A phenylalanine on a helix of MSS4, a guanine nucleotide exchange factor taken here from Cnidaria, marks the site addressed by a 69-residue helical minibinder.

Target sequence: MHDIIENGKNKKWVVCKLCGSKVLRPCSASHEERELFLPFMQKKKDFAGAEEHQGEILKKHWMVSDMFTFENVGFSMTVDSIKYLACADCECGPIGWHDINDKTKFYVAVERVGHQDFSQ

Starting binder: NRREYVRRMAKKLVMYIFYAELAPLFDEEIEEIMKQIVPVPEEDEEIRKEILEEAKKLYEEELKKEAEQ

That phenylalanine is target F68, and binder residues K12, Y16 and I37 gather around it. Nearby, M15 and Y19 of the binder's first helix lie against a nonpolar patch that includes target M67 and F75. The binder's third helix faces a charged region containing target K44, K45, D89 and E91.

All structures and changes in binding here come from computation, not experiment. Each mutant of the binder is compared with the parent, meaning the best design so far.

## Mutant 1: V38I/E62Q/E68Q

V38I/E62Q/E68Q outperforms the starting design in silico and becomes the parent. On helix 3, E62 sits near the like charge of target E91, whereas neutral Q62 hydrogen-bonds to it and to the backbone of target A88. The larger loop residue I38 reaches target F68, which valine does not steadily touch. Binder position 68 has no lasting contact either way. Both charge relief and added packing may contribute.

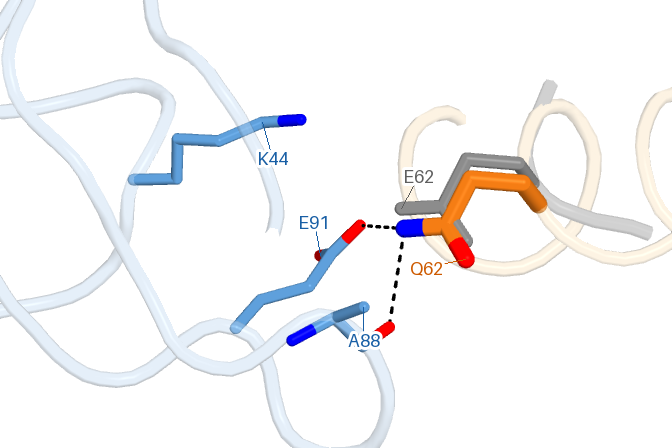
E62Q, with the old side chain gray, the new one orange, and target K44, A88 and E91 blue. In every panel, a dashed line is a polar contact in that particular model; a bond that most other predictions lack is treated as absent in the text.

## Mutant 2: V6L/M15R/Y19E

V6L/M15R/Y19E is predicted to be very harmful, and no reliable complex emerges. In the parent, V6 makes no steady contact, while M15 rests on target M67, F70 and V73. Y19 nestles among target M67, F75, K83, H98 and F106 and hydrogen-bonds to that histidine. Placing charges on this largely nonpolar surface is probably costly.

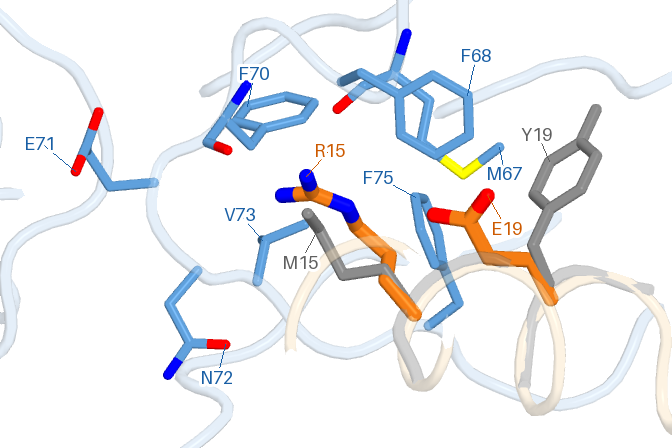
Y19E and M15R overlaid on the parent's pose, near target M67, F70, V73 and F75.

## Mutant 3: Y19E/E21D/I37G

Y19E/E21D/I37G is expected to hurt badly, leaving the binder's placement uncertain. Besides removing the Y19 ring, it shortens loop residue E21, which hydrogen-bonds to target T78 and forms a salt bridge with target K83. Glycine removes the side chain that meets target F68 and may loosen helix 2.

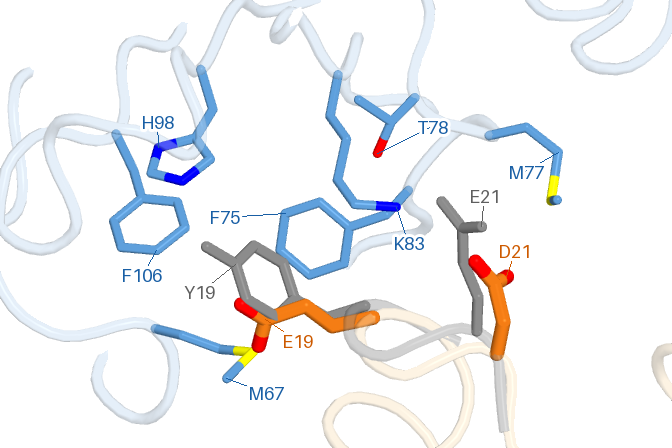
Y19E and E21D overlaid on the parent's pose, with target F75, T78, K83 and H98.

## Mutant 4: F26T

F26T is predicted to be helpful and is carried forward. Neither residue at this loop position steadily touches the target, so contacts do not explain the gain. A small polar side chain may simply suit the binder's own loop better.

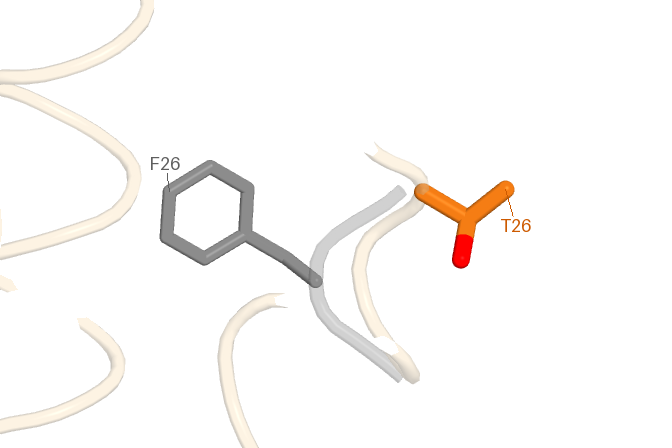
F26T, with the old binder laid onto the new pose and no target residue close enough to draw.

## Mutant 5: K12F/Y19E/E45I

In silico, K12F/Y19E/E45I underperforms by a wide margin and finds no dependable binding position. In the parent, K12 lies against target F68, while E45 on helix 3 has no steady partner. Trading the Y19 ring for a carboxylate is again a likely cause, though it is not isolated.

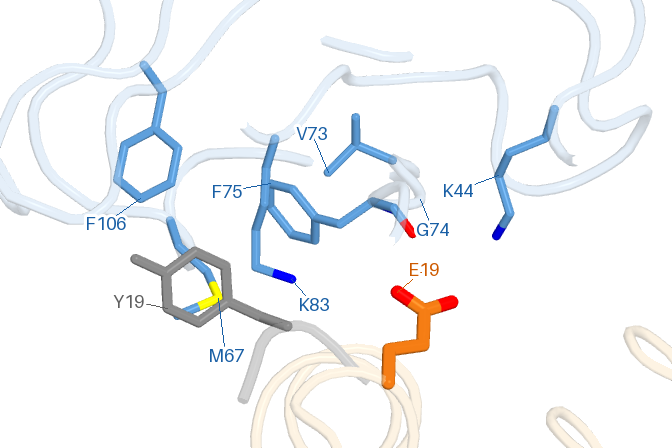
Y19E overlaid on the parent's pose, with target M67, F75, K83 and F106.

## Mutant 6: F18W/I37V

F18W/I37V is expected to help, and both substitutions join the parent. Before and after, position 18 on helix 1 only grazes target K83, and position 37 only grazes target F68. Neighboring I38, however, regains its packing against that phenylalanine. A subtle repositioning may be responsible, but neither substitution can be credited alone.

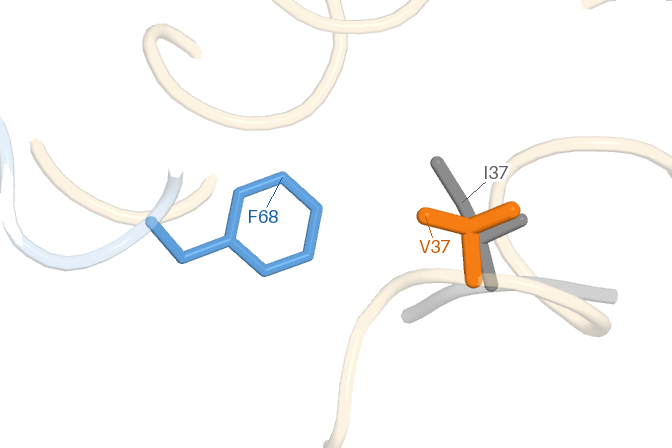
I37V beside target F68.

## Mutant 7: R8K/Q62F

R8K/Q62F underperforms in silico, so the parent stays. On helix 1, lysine loses the arginine's salt bridge to target E71 yet remains near the positive target R25. F62 cannot make glutamine's hydrogen bond to target E91, and helix 3 also lets go of target K44 and K45. New contacts from W18 to target G74 and F75 apparently do not compensate.

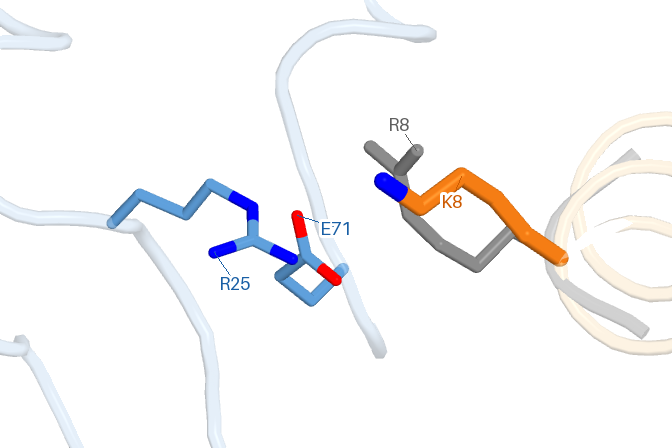
R8K with target R25 and E71.

## Mutant 8: M15R/Y19M

The pair M15R/Y19M is predicted to be severely harmful, with no trustworthy bound structure. Methionine keeps position 19 nonpolar but lacks the ring and the hydroxyl suited to target H98. Arginine brings a charge to where M15 meets target M67, F68 and F75. Either could account for the loss.

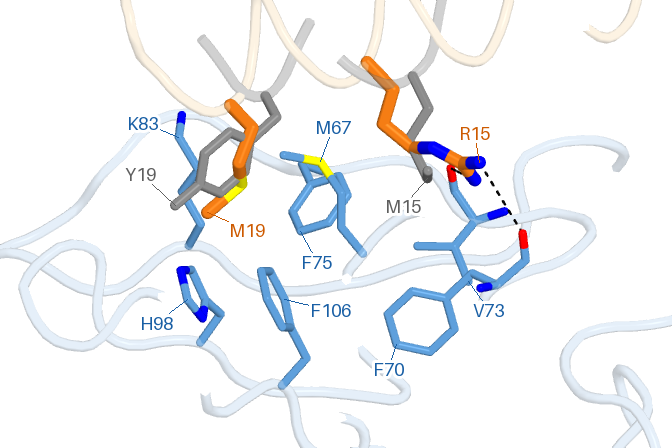
Y19M and M15R among target M67, V73, F75, H98 and F106.

## Mutant 9: Q62M

On its own, Q62M is expected to hurt greatly. Methionine resembles glutamine in size but has no amide, and the hydrogen bond to target E91 disappears. Farther away, R8, K11 and M15 lose contact with target E71, N72 and F75 respectively, while W18 settles against target G74 and F75. Q62 therefore seems to help hold the whole binder in register. The contacts leave unclear why this costs more than R8K/Q62F.

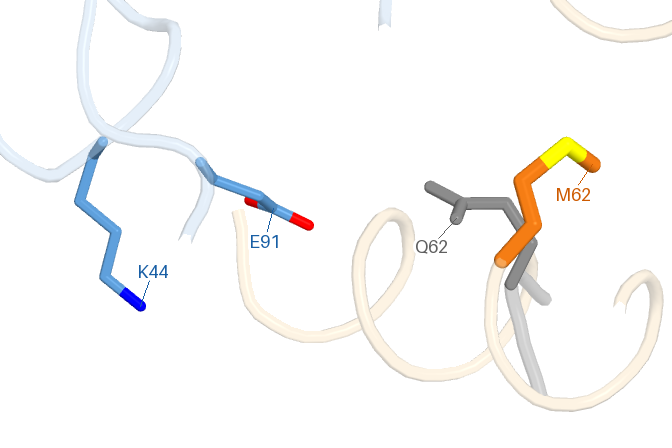
Q62M near target K44 and E91.

## Mutant 10: K11Y/K12R/E21D

K11Y/K12R/E21D is predicted to be harmful. Position 11 on helix 1 trades a hydrogen bond to target N72 for one to target D89, and R12 preserves lysine's contacts with target F68. The shorter D21 still reaches target T78 and K83, but loses target M77 and the T78 backbone. Binder K65 also loses its hydrogen bonds to the backbone of target A88 and D89. These losses plausibly explain the decline.

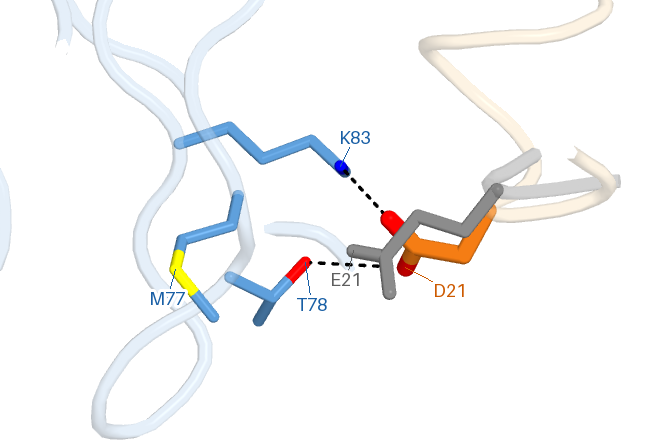
E21D with target M77, T78 and K83.

## Mutant 11: K12R/Y19Q

K12R/Y19Q strongly underperforms in silico and cannot be placed with confidence. Since R12 keeps its hold on target F68 in the previous mutant, suspicion falls on Y19Q. Glutamine can hydrogen-bond, but offers no aromatic face to target M67, F75 and F106.

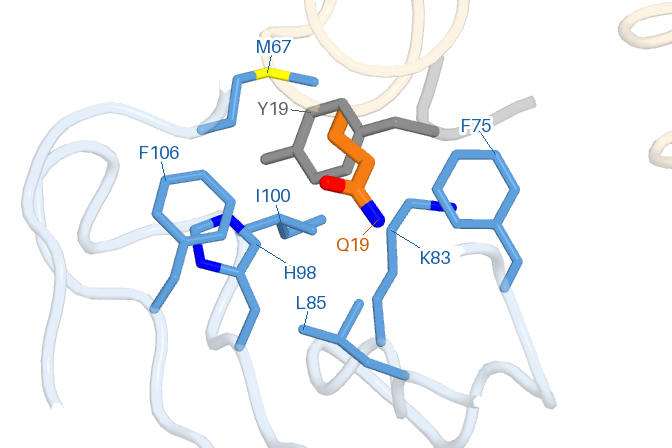
Y19Q among target M67, F75, K83, H98 and F106.

## Mutant 12: R8K/V37D

R8K/V37D is expected to hurt a great deal. K8 again lacks the salt bridge to target E71. D37 presses against target F68, but a carboxylate is probably a poor partner for that nonpolar ring. Although K11 gains a salt bridge to target D89, Q62 and K65 lose hydrogen bonds to target E91 and A88 respectively.

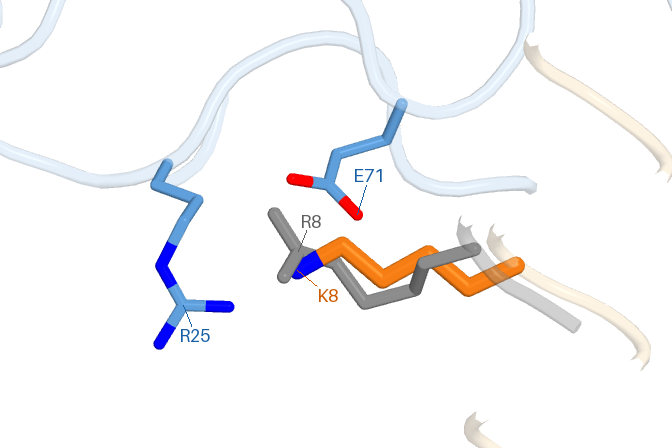
R8K beside target R25 and E71.

## Mutant 13: K11F/M15W/Q62G

Together, K11F/M15W/Q62G are predicted to be highly harmful, and the complex is poorly defined. F11 and G62 lack the polar groups that bond to target N72 and E91. Tryptophan keeps position 15 hydrophobic but may be too bulky for the space methionine fills.

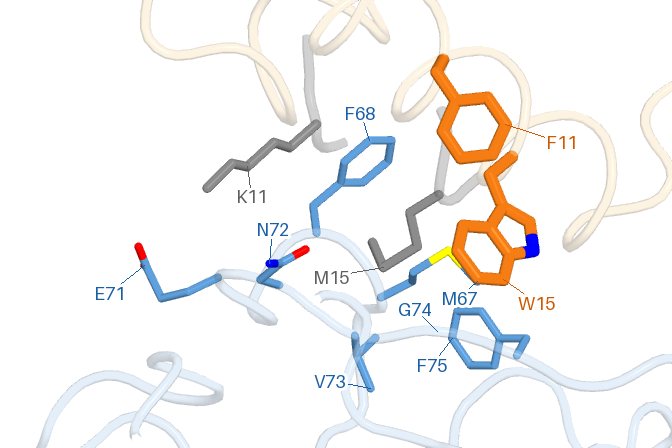
M15W and K11F near target M67, F68, N72 and F75.

## Mutant 14: K11Q/M15I/Q62D

K11Q/M15I/Q62D underperforms heavily in silico, with no convincing bound arrangement. Q11 has less reach toward target N72 than lysine, and D62 would restore a negative charge near target E91. Branched isoleucine may fit the nonpolar patch less well than flexible methionine. These possibilities cannot be separated.

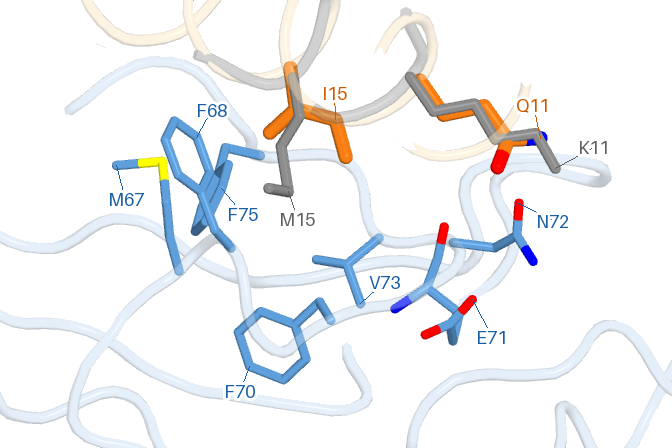
M15I and K11Q overlaid on the parent's pose, with target M67, F68, N72 and F75.

## Mutant 15: K12E/Q69Y

K12E/Q69Y is expected to hurt severely and gives no reliable pose. K12 lies along target F68 and donates a hydrogen bond to its backbone, which a glutamate side chain cannot do. At the binder's C-terminus, Q69 touches target K45 and hydrogen-bonds to target E91, an arrangement tyrosine may disturb.

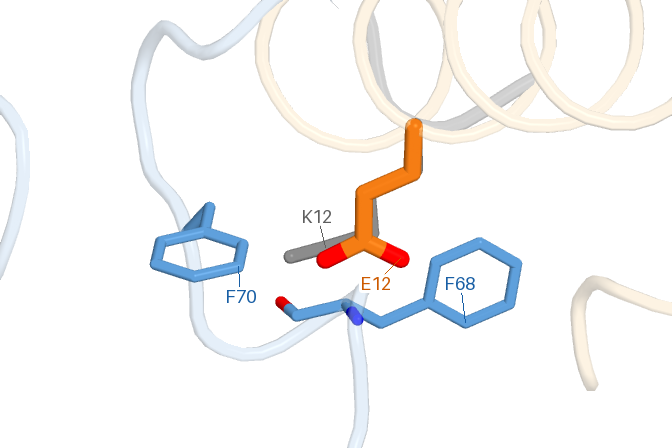
K12E overlaid on the parent's pose, beside target F68 and F70.

## Mutant 16: M15R

M15R alone is predicted to be very harmful, leaving the binder without a settled position. The parent's methionine lies against target M67, F68 and F75, where arginine would presumably have to bury its charge. This substitution could suffice to explain mutants 2 and 8, so they say little about position 19.

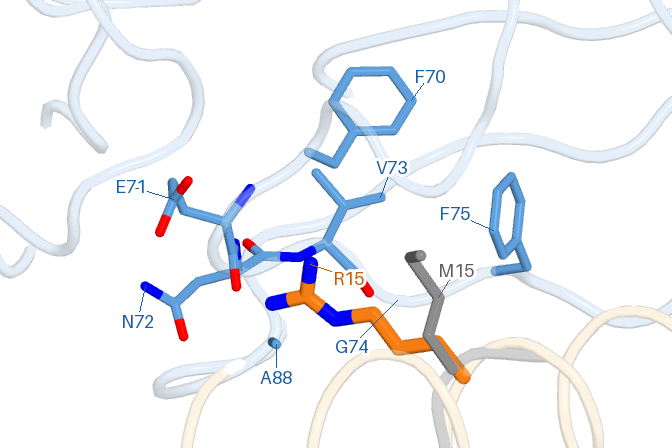
M15R overlaid on the parent's pose, near target F70, V73 and F75.

## Mutant 17: K11R/K12A/Y19I

K11R/K12A/Y19I greatly underperforms in silico, and its binding mode is unresolved. R11 keeps the positive charge near target N72, but A12 lacks the long side chain that engages target F68. Isoleucine at 19 is hydrophobic, yet probably replaces neither tyrosine's flat ring nor its bond to target H98.

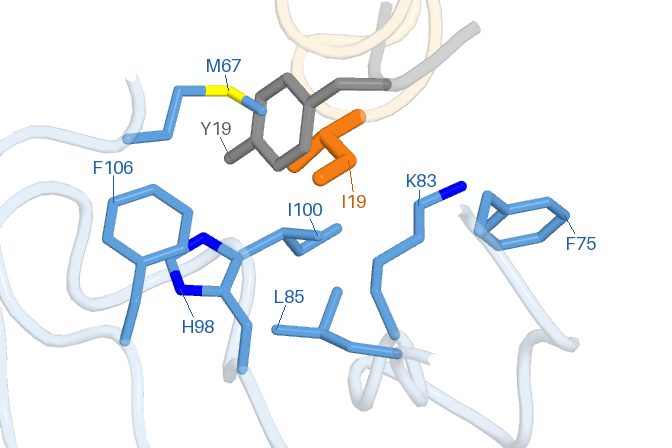
Y19I among target M67, F75, H98 and F106.

## The best design and the target's preferences

The best design is mutant 6, which carries F18W/F26T/I37V/V38I/E62Q/E68Q and far outperforms the start in silico.

Final binder: NRREYVRRMAKKLVMYIWYAELAPLTDEEIEEIMKQVIPVPEEDEEIRKEILEEAKKLYEEQLKKEAQQ

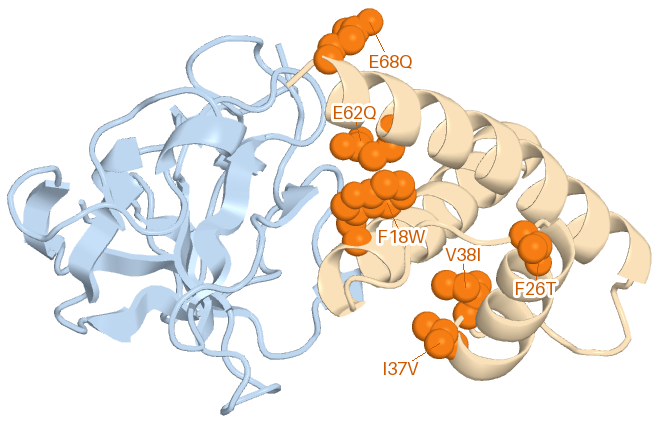
The final complex, with the target pale blue, the binder pale orange and side chains that differ from the start as orange spheres.

The predictions favor a nonpolar center on binder helix 1: flexible methionine at 15 and tyrosine at 19, covering target M67 and F75, with the tyrosine also bonding to target H98. Every mutant lacking either fares far worse, though Y19 is never changed alone. Around target F68, they favor the long hydrogen-bond donor K12, aromatic Y16 and aliphatic side chains at 37 and 38.

At the rim, they favor polar side chains with enough reach: R8 for target E71, K11 for target N72, E21 for target T78 and K83, and a neutral amide at 62 for target E91. The clearest things to avoid are arginine at 15 and a nonpolar residue at 62. Combined substitutions also argue against acids at 12, 19, 37 and 62, and against shorter side chains at 8 and 21.